Q: The target is the L-fucose operon activator from Gammaproteobacteria: MKAARQQVIVDLLINHKSLTTEALATRLNVSKETIRRDLSELQTQGKVLRNHGRAKYIHRENQDSGDPFHIRLKSHYGA

The starting antibody Fv, with heavy (HC) and light (LC) chains each numbered sequentially, is: VH: QVQLVQSGAEVRKPGASVKVSCKASGDISNSGAVSWVRQAPGQGLEWMGGIYVAFDLPNYAQAFQGRVTITANESTSTAYMELSSLRSEDTAIYYCARYDYKIRAAAYWGAGTLVTVSS VL: DIQMTQSPSTLSASIGDRVTITCRASEGINDFLAWYQQKPGKAPKLLIYKASNLESGAPSRFSGSGSGTDFTLTISSLQPDDFATYYCQQWGAEPETFGGGTKLEIK

Predicted starting complex, target first:
């Protein structure tokens, strides 16, 4: 369930460019805290960027995931 | 490995509805979604919509919004597509396909269901 | 909606030829593009996912390339089994639109 939920979160962010934590929680019928935890894990994996209660997908040119340090700095915070 | 078995051919009159089923040989909710794609005679492929089964979360192409309903029953590994207010232009083969979000593509396809709309 | 322009619509070629088929997206879709093969009376079959990854069981003579808006499917040496219609499909935005198809015919 958790792994499948996180993959659907990534799909939704690709398809809709960005979504709020609230929108994700509503669509997936889970608590905002569950979504925040999922987004934190996805951000640690370099898959999403979080900003002001929104999340967006980070596209990587090379999806070589053998080195976690390779992918950790591809995103930026914005205002 | 994954087999998708669709219900049989249907004939309908204009204004009626049709409901097509798609039964998967494995767990339909795991690792993806079911998509519905149609193909009119001699024409290309047209995406209609899909459903993330584990979350009962459908989405629809704008062209079908209001006429299509996509549902699933996780316990029977079966997805459904219902198209209402049928027109002769809806005559087509309707495919279900299993979308795999790891590869972002429709990896497995049903054999198709012919729906004929004629007066 | 993202429009996928696929060309050519029909291609005549001989066994052994190298053929290329293109898709162009109206907006950037990163590498979220799939290629399918369809034979008459059969469902489409996935060949390439994420622009360049060959699906398990697909012949190695098929390859895909491109990112952003311009994508190419290549068959390095055409075989009798390859005469079919080919479709691209984008997975970068809803709705997941298809290209118009390319019918590959024997010359």
């Amino acid at each position: 369930m958790k792994a499948a939920r996180q993959q659907v979160i990534v799909d939704l962010l690709i398809n809709h460019k960005s979504l709020t934590t609230e929108a994700l929680a509503t669509r997936l019928n889970v608590s905002k805290e569950t979504i925040r935890r999922d987004l934190s894990e996805l951000q640690t994996q370099g898959k999403v960027l979080r900003n002001h209660g929104r999340a967006k997908y980070i596209h990587r040119e090379n999806q070589d995931s053998g080195d976690p340090f390779h992918i950790r700095l591809k995103s930026h915070y914005g205002a | 490995q994954v087999q998708l078995v669709q219900s049989g051919a249907e004939v309908r009159k204009p204004g009626a509805s049709v409901k097509v089923s798609c039964k998967a040989s494995g767990d339909i909710s795991n690792s993806g979604a079911v998509s519905w794609v149609r193909q009119a005679p001699g024409q290309g492929l047209e995406w209609m919509g899909g459903i993330y089964v584990a979350f009962d979360l459908p989405n629809y192409a704008q062209a079908f919004q209001g006429r299509v309903t996509i549902t699933a029953n996780e316990s029977t590994s079966t997805a459904y597509m219902e198209l209402s207010s049928l027109r002769s232009e809806d005559t087509a083969i309707y495919y279900c396909a299993r979308y795999d979000y790891k590869i972002r593509a429709a990896a497995y396809w049903g054999a198709g269901t012919l729906v004929t709309v004629s007066s | 909606d993202i429009q996928m322009t696929q060309s050519p619509s029909t291609l005549s070629a001989s066994i052994g030829d190298r053929v290329t088929i293109t898709c162009r997206a109206s907006e950037g879709i990163n590498d979220f593009l799939a290629w399918y093969q369809q034979k008459p009376g059969k469902a489409p079959k996935l060949l390439i996912y994420k622009a360049s990854n060959l699906e398990s069981g697909a012949p190695s003579r098929f390859s895909g390339s491109g990112s952003g808006t311009d994508f190419t499917l290549t068959i390095s040496s055409l075989q009798p089994d390859d005469f079919a219609t080919y479709y691209c499909q984008q997975w970068g935005a809803e709705p997941e639109t298809f290209g118009g198809g390319t019918k590959l015919e024997i010359k």

A: All structures and outcomes here come from prediction, not from measurement.

Q: HC F55 packs against target A4, R5, V8 and L28. What does HC F55W do?

A: It is predicted to be deleterious, so the starting design remains the reference. No reliable pose emerges; the larger indole may not fit this mostly nonpolar patch.

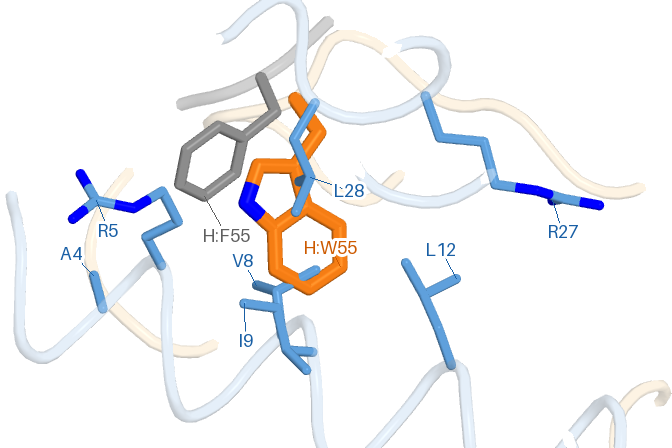
HC F55W overlaid on the reference pose near target V8 and L28, with the old side chain gray, the new orange and target residues blue. Dashes in these pictures mark polar contacts in a single prediction; the description keeps to bonds found in a majority of the models.

Q: HC Y101 packs on target Q7 and hydrogen-bonds to it. How about HC F55D + HC Y101G?

A: The pair is predicted to be deleterious and leaves the pose uncertain. Putting charge on the nonpolar patch could be costly, as could losing the ring beside Q7.

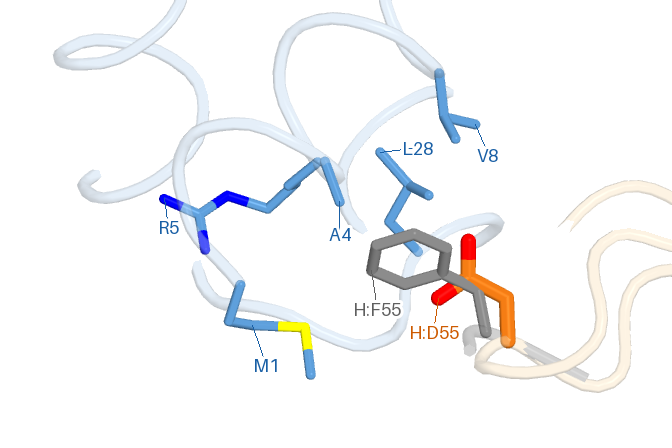
HC F55D overlaid near target A4, R5, V8 and L28.

Q: Next is HC L57I + HC Y99F + HC R104I. L57 lies against target L12 and R27, and Y99 hydrogen-bonds to target D11. R104 salt-bridges to D11, packs on target I14 and hydrogen-bonds to target N15.

A: The prediction is deleterious, with no dependable pose. Removing two polar partners of D11 is a plausible cause, though the branched isoleucine at 57 may contribute.

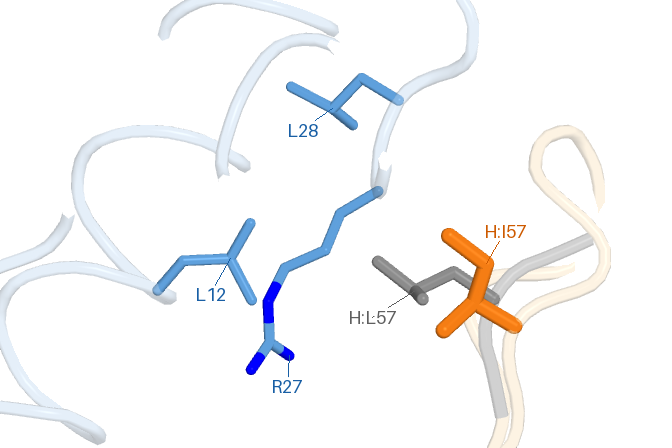
HC L57I overlaid near target L12, R27 and L28.

Q: And HC D56S + HC Y101H + HC R104Y? D56 has no steady target contact, while Y101 meets target Q7 and R104 meets target D11.

A: This mutant is predicted to be deleterious, and its placement is unclear. Tyrosine cannot replace the salt bridge, which may explain it, but the mutations are not separated.

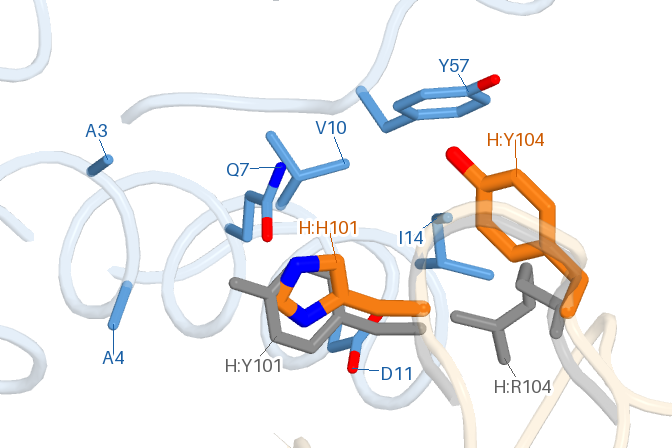
HC Y101H and HC R104Y overlaid near target Q7, D11 and I14.

Q: LC E96 only grazes target N15. What comes of LC E96L?

A: A deleterious effect is predicted. Without a trustworthy pose, I can only suggest that leucine suits this polar neighbor poorly.

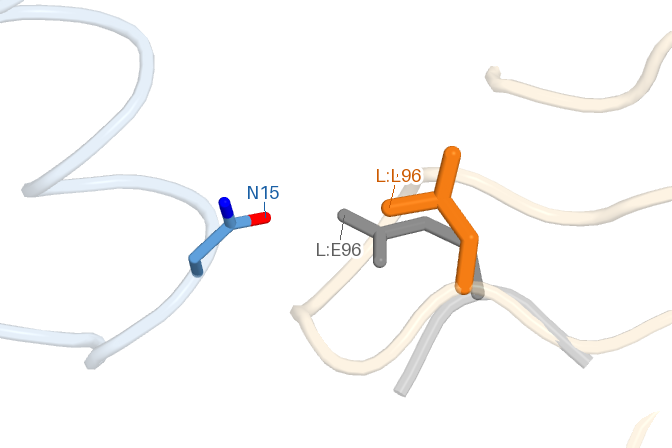
LC E96L overlaid near target N15.

Q: What about HC Y101H + LC A93G? Y101 bonds to target Q7, and A93 brushes target N15 and K17.

A: Together they are predicted to be beneficial and become the reference. H101 still packs on Q7 but hydrogen-bonds to target D11 instead, while G93 just skims N15. The new bond may help, though glycine could share the credit.

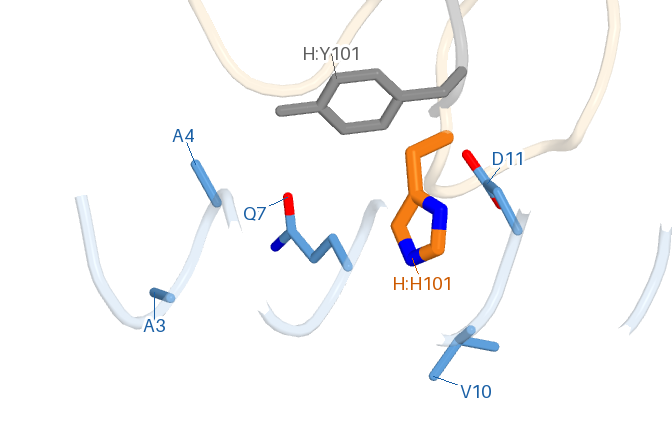
HC Y101H beside target Q7, V10 and D11.

Q: Consider HC F55S + LC F32G + LC G92D. F55 covers its patch, now including target M1; F32 rests on target I14, Y57 and H59; G92 is in faint contact with I14.

A: That is predicted to be strongly deleterious, with no convincing pose. Losing both aromatic rings probably strips away much of the packing, and the added aspartate may compound it.

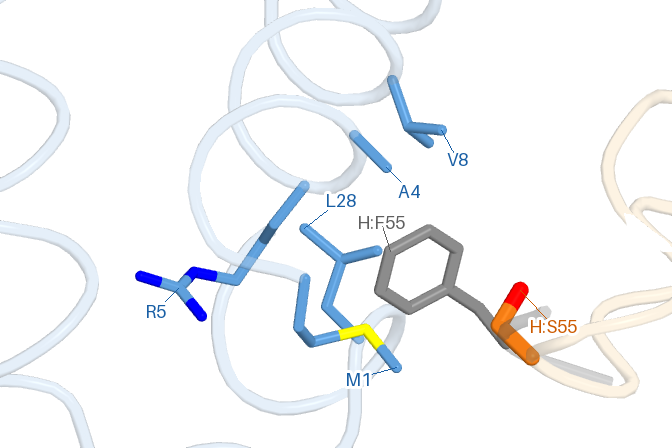
HC F55S overlaid near target M1, A4, R5, V8 and L28.

Q: How does HC L57F + HC R104Q + LC G93A fare? L57 contacts target L12 and R27, R104 pairs with target D11, and G93 skims target N15.

A: It is predicted to be strongly deleterious, and the pose is unresolved. Glutamine lacks the charge to complement D11, but crowding at 57 or the restored alanine could also matter.

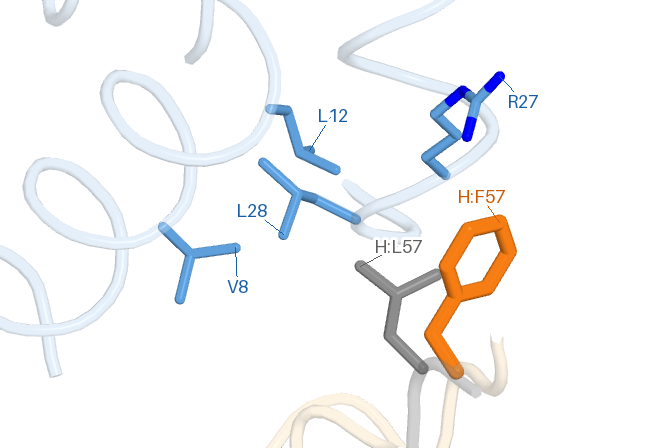
HC L57F overlaid near target V8, L12, R27 and L28.

Q: HC S31 packs on target Q7, and LC E96 grazes target N15. What of HC S31G + LC E96Y?

A: The result is predicted to be neutral, so the reference stays. Y96 packs on N15 and hydrogen-bonds to it, while G31 only brushes target A4 and Q7, and LC E94 loses a hydrogen bond to target H16. Gains and losses may cancel.

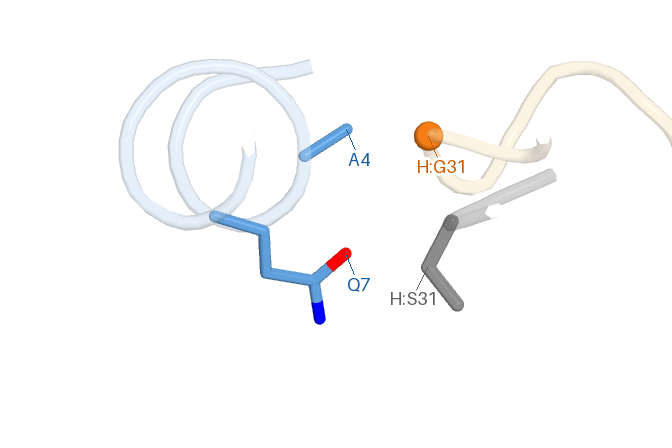
HC S31G beside target A4 and Q7.

Q: Take HC R104K + LC L54F. R104 engages target D11, I14 and N15, whereas L54 makes no lasting contact.

A: A strongly deleterious outcome is predicted, without a credible pose. Lysine keeps the charge but may not bridge D11 and N15 as arginine's broad guanidinium group can. An effect of L54F cannot be excluded.

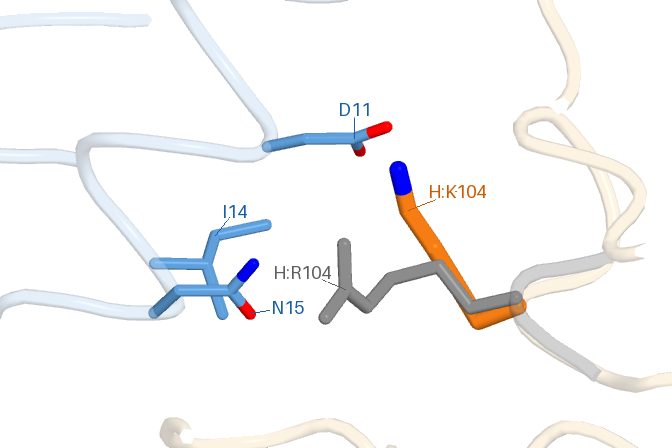
HC R104K overlaid near target D11, I14 and N15.

Q: Now HC S31G + LC W91L + LC E96Y. S31 sits on target Q7, W91 lightly touches target I14 and N15, and E96 grazes N15.

A: This combination is predicted to be beneficial, and all three enter the reference. Y96 again bonds to N15, and the bond from LC E94 to target H16 again disappears. Since the other two mutations were neutral together, W91L makes the difference in this background. Leucine hardly touches I14, so it may work indirectly, perhaps by making room for Y96.

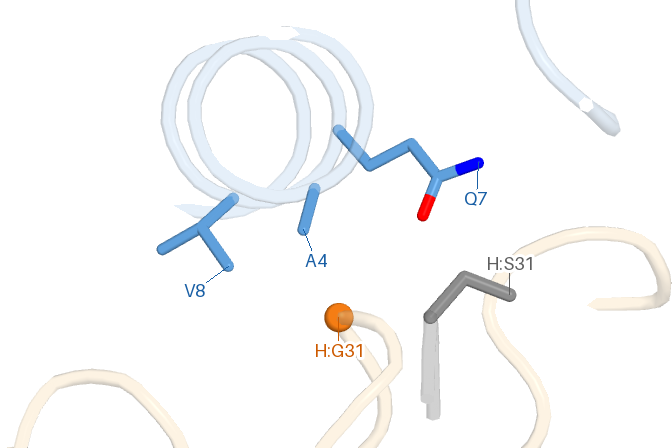
HC S31G beside target A4, Q7 and V8.

Q: LC E55 has no steady contact with the target. Does LC E55Q matter?

A: It is predicted to be neutral and is not kept. Glutamine makes no contact either, so this charge seems unimportant.

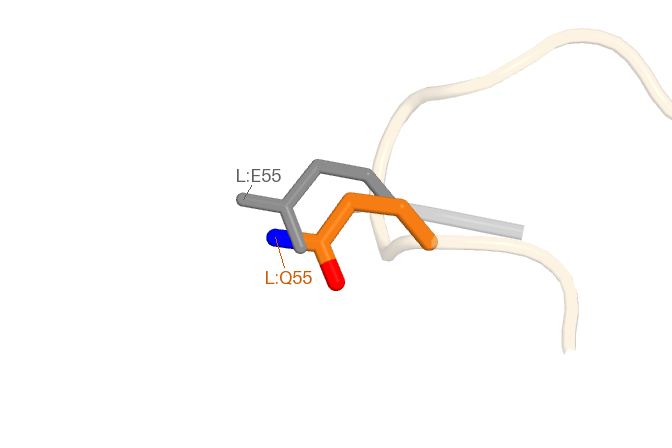
LC E55Q, with no target residue close enough to draw.

Q: What happens with HC A33K + HC V53P + HC Y99L? Of these positions, only Y99 regularly meets the target, by packing on D11.

A: The set is predicted to be beneficial and becomes the reference. None of the new residues makes a steady target contact. LC E94 gains a hydrogen bond to target N15, and HC H101 loses its packing on target V10. The contacts give no clear explanation, though proline might stiffen its loop.

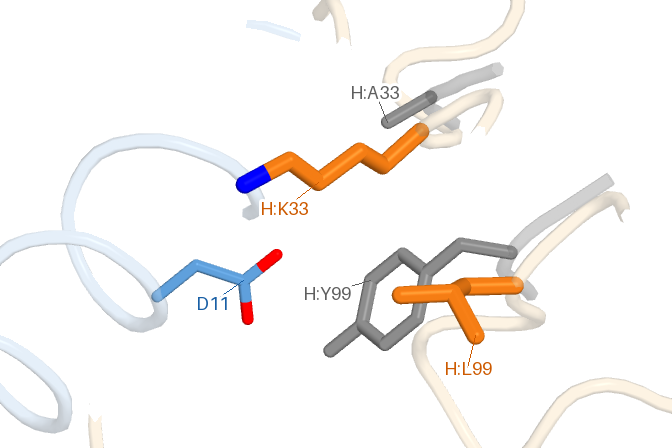
HC Y99L and HC A33K near target D11.

Q: HC Y52 packs on target V8 and D11 and hydrogen-bonds to D11. What about HC Y52F?

A: Removing the hydroxyl is predicted to be deleterious, so tyrosine stays. The ring still packs, but the bond is gone and the pose shifts. D11 gains a salt bridge from HC K33 and a hydrogen bond from LC Y96, while LC E94 loses its bond to target N15. The new contacts apparently fail to compensate.

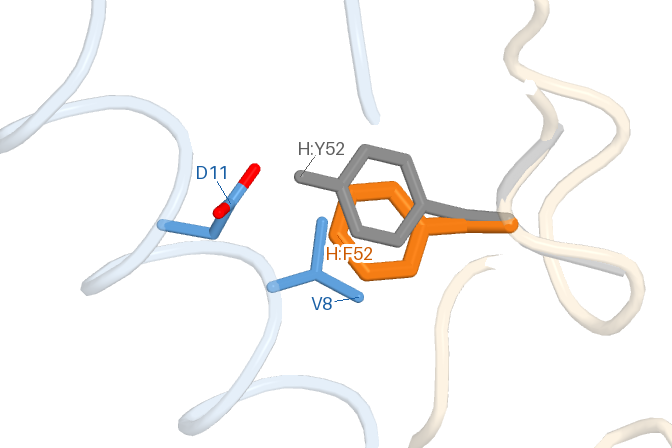
HC Y52F beside target V8 and D11, with the old binder overlaid on the new pose.

Q: LC P95 makes no lasting target contact. What does LC P95S do?

A: Serine is predicted to be beneficial and is kept. It makes no contact itself, but neighboring LC E94 trades its bond to target N15 for packing and a hydrogen bond with target H16. A more flexible backbone may allow that adjustment.

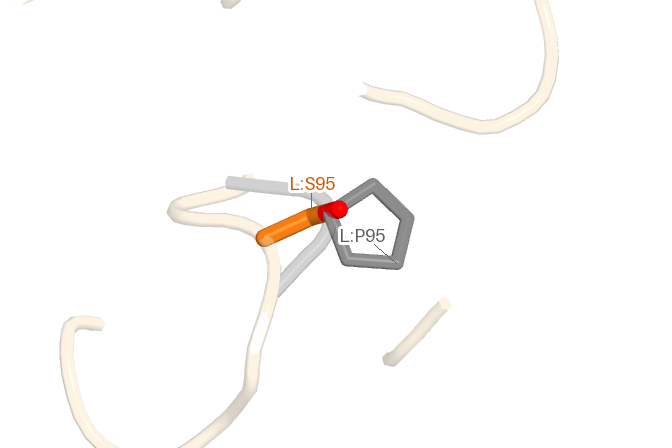
LC P95S, with no target residue close enough to draw.

Q: Which design is best overall?

A: This last mutant, which has a confidently modelled interface and is predicted to be far better than the start. It carries HC S31G + A33K + V53P + Y99L + Y101H and LC W91L + A93G + P95S + E96Y.

Its sequence is: VH: QVQLVQSGAEVRKPGASVKVSCKASGDISNGGKVSWVRQAPGQGLEWMGGIYPAFDLPNYAQAFQGRVTITANESTSTAYMELSSLRSEDTAIYYCARLDHKIRAAAYWGAGTLVTVSS VL: DIQMTQSPSTLSASIGDRVTITCRASEGINDFLAWYQQKPGKAPKLLIYKASNLESGAPSRFSGSGSGTDFTLTISSLQPDDFATYYCQQLGGESYTFGGGTKLEIK

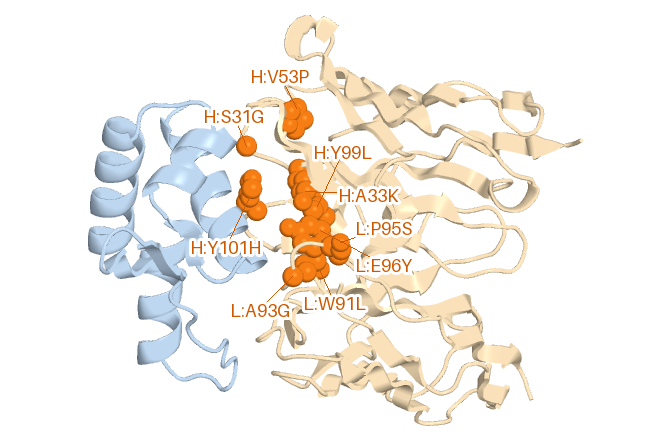
The final complex, with the target pale blue, the binder pale orange and mutated side chains as orange spheres.

Q: What does this target want from a binder?

A: The predictions favor surrounding target D11 with hydrogen-bond donors: HC Y52, H101 and R104, the last adding a salt bridge and reaching target N15. They also favor nonpolar packing, with HC F55 on the patch around target V8, HC L57 on target L12 and R27, and LC F32 on target I14, Y57 and H59, which LC N30 also contacts. Near target N15 and H16, they favor polar partners at LC Y96 and E94, accompanied by the smaller LC L91 and a serine at LC 95.

They argue against removing the HC Y52 hydroxyl, enlarging HC F55 to tryptophan or placing leucine at LC 96. Every mutant that replaces HC R104 or shrinks HC F55 also fares worse, although each carries other mutations too.